We start from an antibody Fv, modelled against a largely helical patch of the UPF0381 protein HI_0400 from Haemophilus influenzae. Every structure and outcome here is computed, reflecting predicted interface quality with no experiment behind it.

The target sequence is: MTVKCKAEESLTCSCVDVGTIIDGSDCSVEVHQFYSTEADANAVLERLTKKARNTESDPCEIKSEIVAVENGVQLNASFTFSCQAEAMIFELANR

The starting design is: VH: QVQLVQSGAEVKKPGASVKVSCKASGYTFTYYLIHWVRQAPGQGLEWMGYILANYSYPKYNEKFKGKATMTSDTSASTAYMELSSLRSDDTAVYYCARDLENNVYVLEYWGQGTTVTVSS VL: DIVMTQSPSTLSASVGDRVTITCKASQSVDGELAWYQQKPGKAPKLLISDASTLQSGVPSRFSGSGSGTEFTLTISSLQPDDFATYFCQQNFLFPPTFGQGTKLEIK

Binder residues carry H: for the heavy chain or L: for the light chain, and target residues have no prefix. Numbering runs sequentially along each chain and follows no antibody scheme.

In CDR-H2, H:Tyr50, H:Leu52, H:Tyr55 and H:Tyr57 cover the target helix around Ala85, Met88 and Ile89, while H:Lys59 hydrogen-bonds to the backbone from Asn54 to Glu56. CDR-H1 and CDR-H3 gather around Arg95, and CDR-L3 meets Lys50 and Asn54. Each trial makes one or more swaps in the best design so far, which we call the template.

The first trial is L:Phe92→Asp, in CDR-L3. Predicted binding strength for this variant seems slightly higher than for the template. The phenylalanine rests against Lys50 and hydrogen-bonds through its backbone to Asn54. Aspartate keeps both contacts and adds a salt bridge to Lys50, so the gain probably comes from pairing with that positive charge. This variant becomes the template.

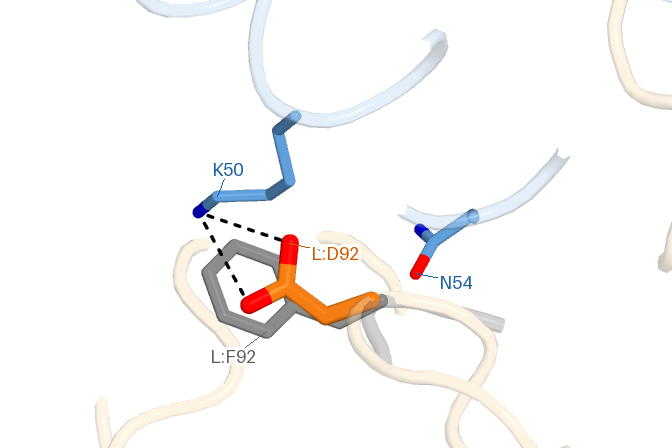
L:Phe92→Asp beside Lys50 and Asn54, with the old side chain gray, the new one orange and target residues blue. These views use one predicted model apiece and draw its polar contacts as dashes; a bond that most other predictions lack is treated as absent in the text.

Next, H:Tyr32→Asp, applied to this binder, yields predicted binding about equal to the template's. This CDR-H1 tyrosine lies against Arg95, and aspartate forms a salt bridge there instead. But H:Tyr31 loses its hydrogen bond to Arg95, and the positive H:Arg98 now sits near that same arginine. The gains and costs may cancel, and the tyrosine stays.

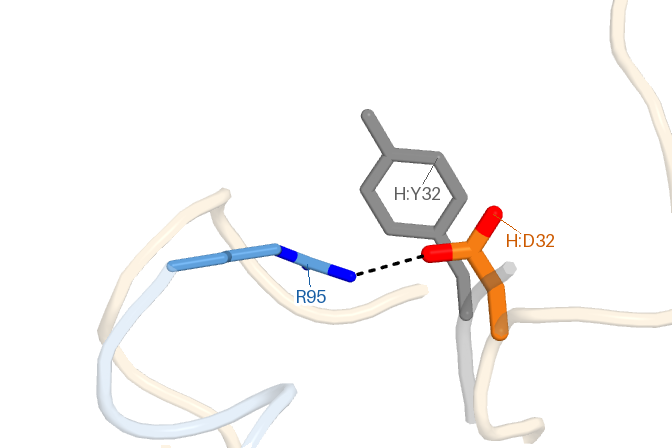
H:Tyr32→Asp beside Arg95, with the old binder laid onto the new pose.

One position over, the interaction made by the H:Tyr31→Glu variant is predicted to keep roughly the template's strength. Both residues hydrogen-bond to Arg95 through their backbone, and the new carboxylate finds no salt bridge, which may be why so little changes. We keep the template.

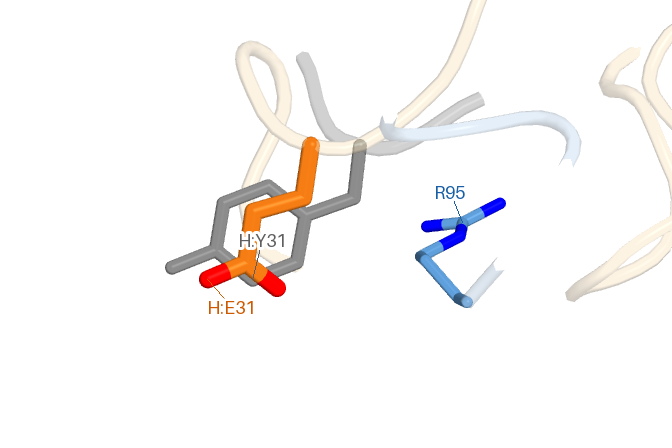
H:Tyr31→Glu, shown with Arg95.

In CDR-H2, the H:Lys59→Ser swap seems to hurt predicted binding. Lysine reaches the backbone of Asn54, Thr55 and Glu56, where a target helix runs into a loop. Exposed carbonyls at a helix end generally suit a positive amine, and serine is presumably too short to stand in. It makes no stable target contact, and H:Leu33 also comes away from Ile89. The lysine stays.

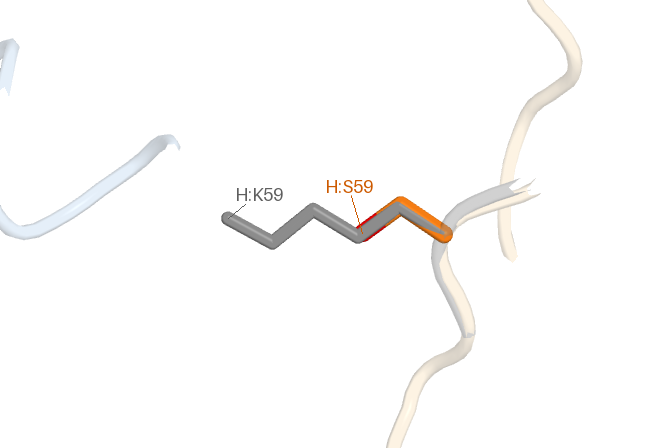
H:Lys59→Ser, with the old binder laid onto the new pose and no target residue near enough to draw.

Now take H:Tyr57→Val, L:Asp92→Met and L:Phe94→Ser together. According to the prediction, this variant binds the target far worse than the template. Before the swaps, H:Tyr57 lies across Cys83, Ala85, Glu86 and Ile89 and hydrogen-bonds to Ser57 and Glu86. L:Asp92 pairs with Lys50, and L:Phe94 leans on Asn54. The variant cannot be placed reliably, so we have no new contacts to read. Losing two rings and a charge is plausibly costly, but we cannot single out one swap. None is kept.

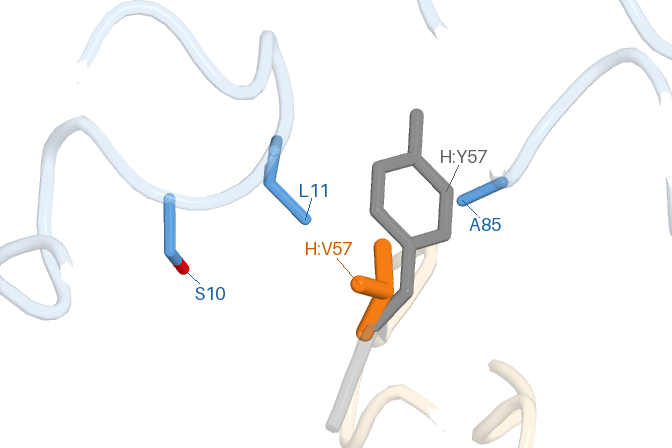
H:Tyr57→Val with Ser10, Leu11 and Ala85, the old binder overlaid on the new pose.

Once H:Leu100→Asp is introduced in CDR-H3, the modelled interaction persists at about the same strength. Leucine only grazes Arg95, whereas aspartate hydrogen-bonds to it through its own backbone. Meanwhile H:Glu101 and H:Asn102 stop packing against that arginine, and other contacts shift. This looks like an even trade, and the template stands.

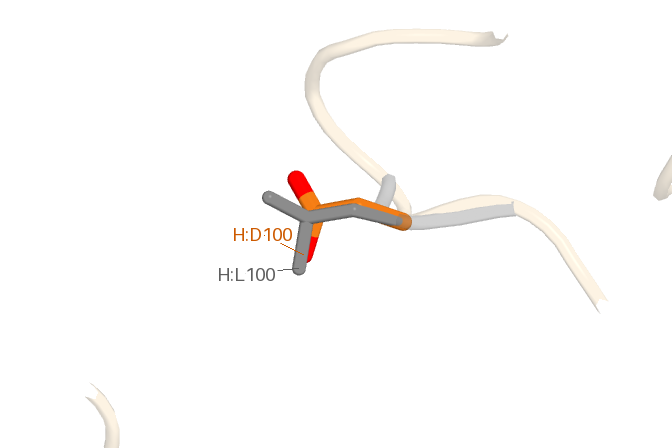
H:Leu100→Asp, with the old binder overlaid on the new pose and no target residue within drawing range.

The next trial combines H:Tyr31→Gln, H:Asn54→Phe and L:Leu93→Lys. Computed binding strength seems higher than for the template. H:Gln31 preserves the backbone hydrogen bond to Arg95, and L:Lys93, like the leucine, just brushes the target's Asn54. The visible difference is in CDR-H2, where H:Asn54 has no lasting contact and the new phenylalanine settles against Met88. Aromatic rings pack well with methionine, so this is a likely contributor, though no trial isolates it. All three swaps enter the template.

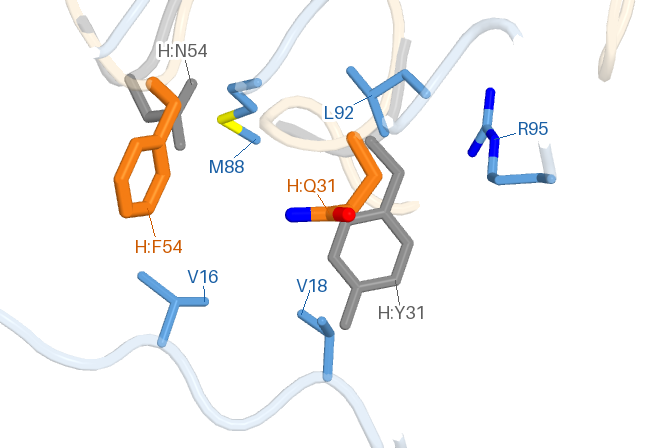
H:Tyr31→Gln and H:Asn54→Phe with Val16, Val18, Met88, Leu92 and Arg95, the old binder laid onto the new pose.

H:Asn102→Trp and L:Asp30→Leu, applied together, yield what is predicted to be a looser binder. Tryptophan keeps the asparagine's backbone hydrogen bond to Lys51 but loses its contacts with Arg95. In CDR-L1, leucine gives up a salt bridge and scarcely reaches Lys50. The lost charge pair, the bulk of tryptophan, or both could be responsible. We carry neither forward.

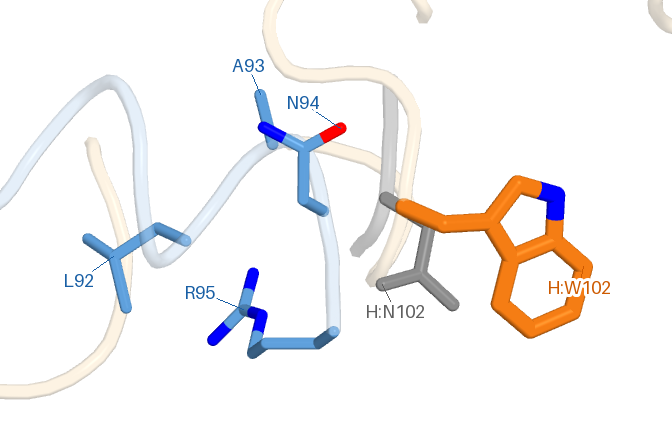
H:Asn102→Trp beside Leu92, Ala93, Asn94 and Arg95.

With H:Val104→Ile and L:Glu32→Asp, the modelled interaction gains a little strength over the template. In the template, the CDR-H3 valine touches Ala93, and isoleucine, one carbon larger, covers Leu92 as well. In CDR-L1, glutamate has no settled partner, while the shorter aspartate forms a salt bridge with Lys50. Fuller hydrophobic packing or a better-placed charge could each explain the small gain, and both swaps are kept.

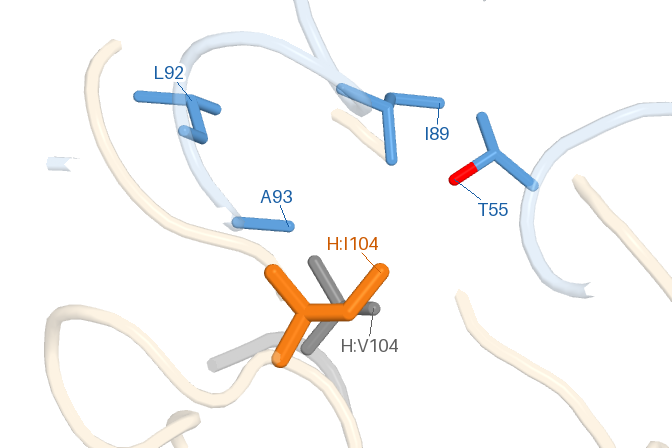
H:Val104→Ile among Thr55, Ile89, Leu92 and Ala93.

Back in CDR-H3, the H:Asn102→Gly swap seems to help predicted binding slightly. Glycine retains the backbone hydrogen bond to Lys51, gives up the asparagine's packing and hydrogen bond with Arg95, and adds nothing. The contacts do not explain this result, although glycine might let the loop bend more comfortably. It joins the template.

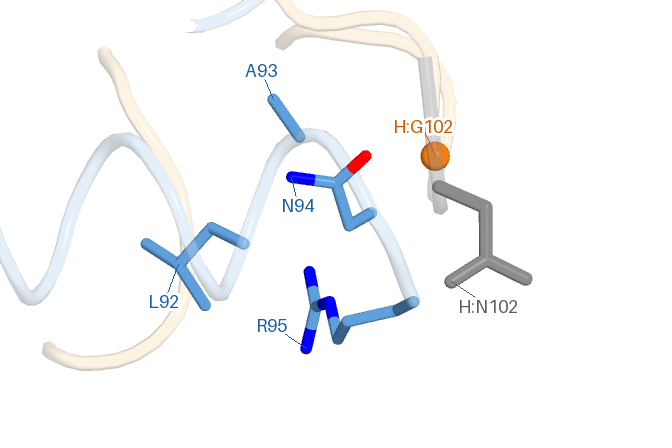
H:Asn102→Gly beside Leu92, Ala93, Asn94 and Arg95.

According to the prediction, the H:Tyr55→Phe variant binds the target about as well as the template. With or without its hydroxyl, this CDR-H2 ring lies on Gln84, Ala85 and Met88, and phenylalanine also touches Ile22. The ring appears to do the work, and the template keeps its tyrosine.

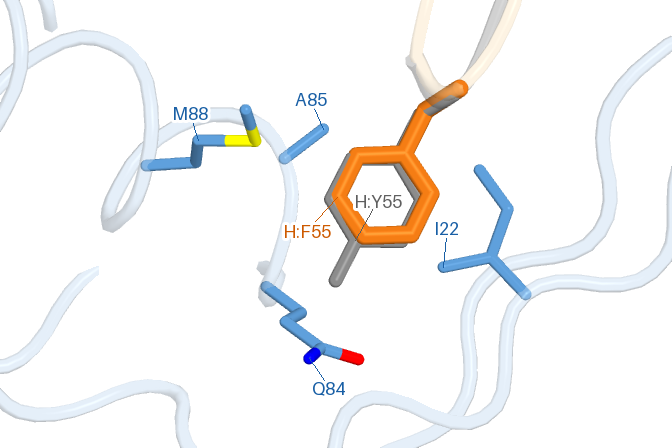
H:Tyr55→Phe with Ile22, Gln84, Ala85 and Met88, the old binder overlaid on the new pose.

Once H:Tyr55→Phe is introduced alongside H:Gly102→Asn and L:Asp32→Glu, the predicted interaction weakens. Phenylalanine holds the same helical patch and also meets Val3, Lys4 and Cys15. Asparagine regains Arg95 but lacks the bond to Lys51, and glutamate loses the salt bridge to Lys50. Since the ring swap alone is about neutral, the two returns to starting residues are the likelier cause. The template is unchanged.

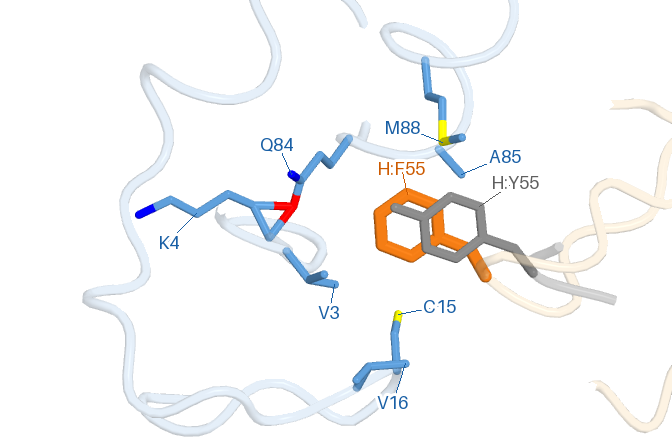
H:Tyr55→Phe among Val3, Lys4, Cys15, Val16, Gln84, Ala85 and Met88.

For H:Glu101→Asp, in CDR-H3, predicted binding strength seems about level with the template. Glutamate rests against Arg95, and aspartate turns that contact into a salt bridge, while L:Asp92 loses its packing against Lys50. As with H:Tyr32→Asp, a new charge pair at this arginine brings no clear benefit, perhaps because it barely repays the cost of shedding water. The glutamate stays.

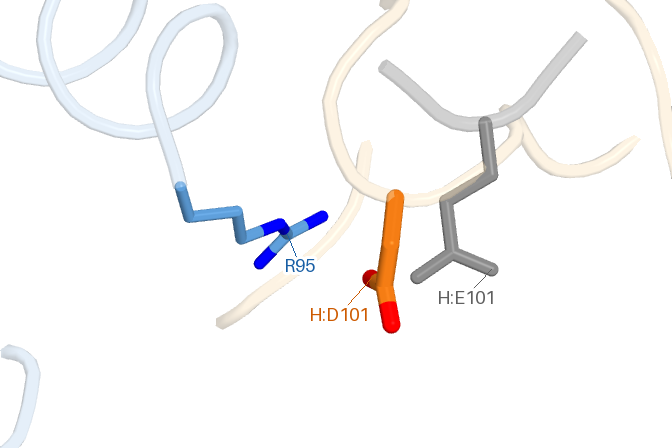
H:Glu101→Asp, shown with Arg95.

H:Lys59→Ser, applied to the current template, again yields a looser binder in the prediction. The hydrogen bonds to the backbone of Asn54, Thr55 and Glu56 disappear, and serine offers nothing in their place. Contacts elsewhere with Ile89, Lys51 and Asn54 go too. The same result in two templates suggests that this lysine is an anchor, and it stays.

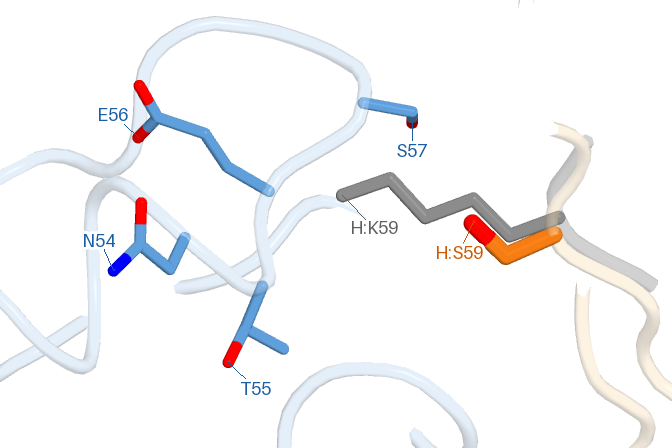
H:Lys59→Ser with Asn54, Thr55, Glu56 and Ser57.

The best design overall therefore carries H:Tyr31→Gln, H:Asn54→Phe, H:Asn102→Gly, H:Val104→Ile, L:Glu32→Asp, L:Phe92→Asp and L:Leu93→Lys. It is predicted to bind far better than the start, and its interface is modelled with moderate confidence.

Its sequence is: VH: QVQLVQSGAEVKKPGASVKVSCKASGYTFTQYLIHWVRQAPGQGLEWMGYILAFYSYPKYNEKFKGKATMTSDTSASTAYMELSSLRSDDTAVYYCARDLEGNIYVLEYWGQGTTVTVSS VL: DIVMTQSPSTLSASVGDRVTITCKASQSVDGDLAWYQQKPGKAPKLLISDASTLQSGVPSRFSGSGSGTEFTLTISSLQPDDFATYFCQQNDKFPPTFGQGTKLEIK

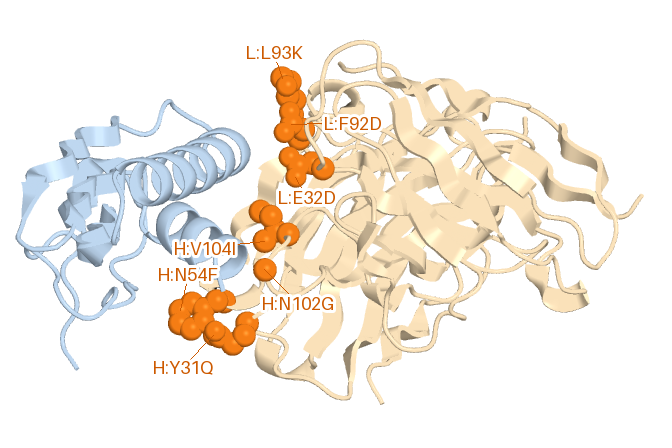
The whole final complex, with the target pale blue, the binder pale orange and side chains that differ from the start as orange spheres.

So what does this target want? Around Lys50, the predictions favor short acidic side chains, supplied by L:Asp30, L:Asp32 and L:Asp92, though only L:Asp92 is tested alone. At the helix end from Asn54 to Glu56, they favor the long, positive hydrogen-bond donor H:Lys59. Along the helix from Gln84 to Ala93, they favor aromatic and aliphatic cover from H:Phe54, H:Tyr57, H:Ile104 and their neighbors, with phenylalanine an acceptable stand-in for H:Tyr55. In CDR-H3, they lean toward the small H:Gly102.

Extra acids near Arg95 bring no clear predicted gain. The changes to avoid are shortening H:Lys59 to serine and, on the less direct evidence of combined swaps, removing the aspartates around Lys50, putting tryptophan in place of H:Gly102, or stripping the rings from H:Tyr57 and L:Phe94.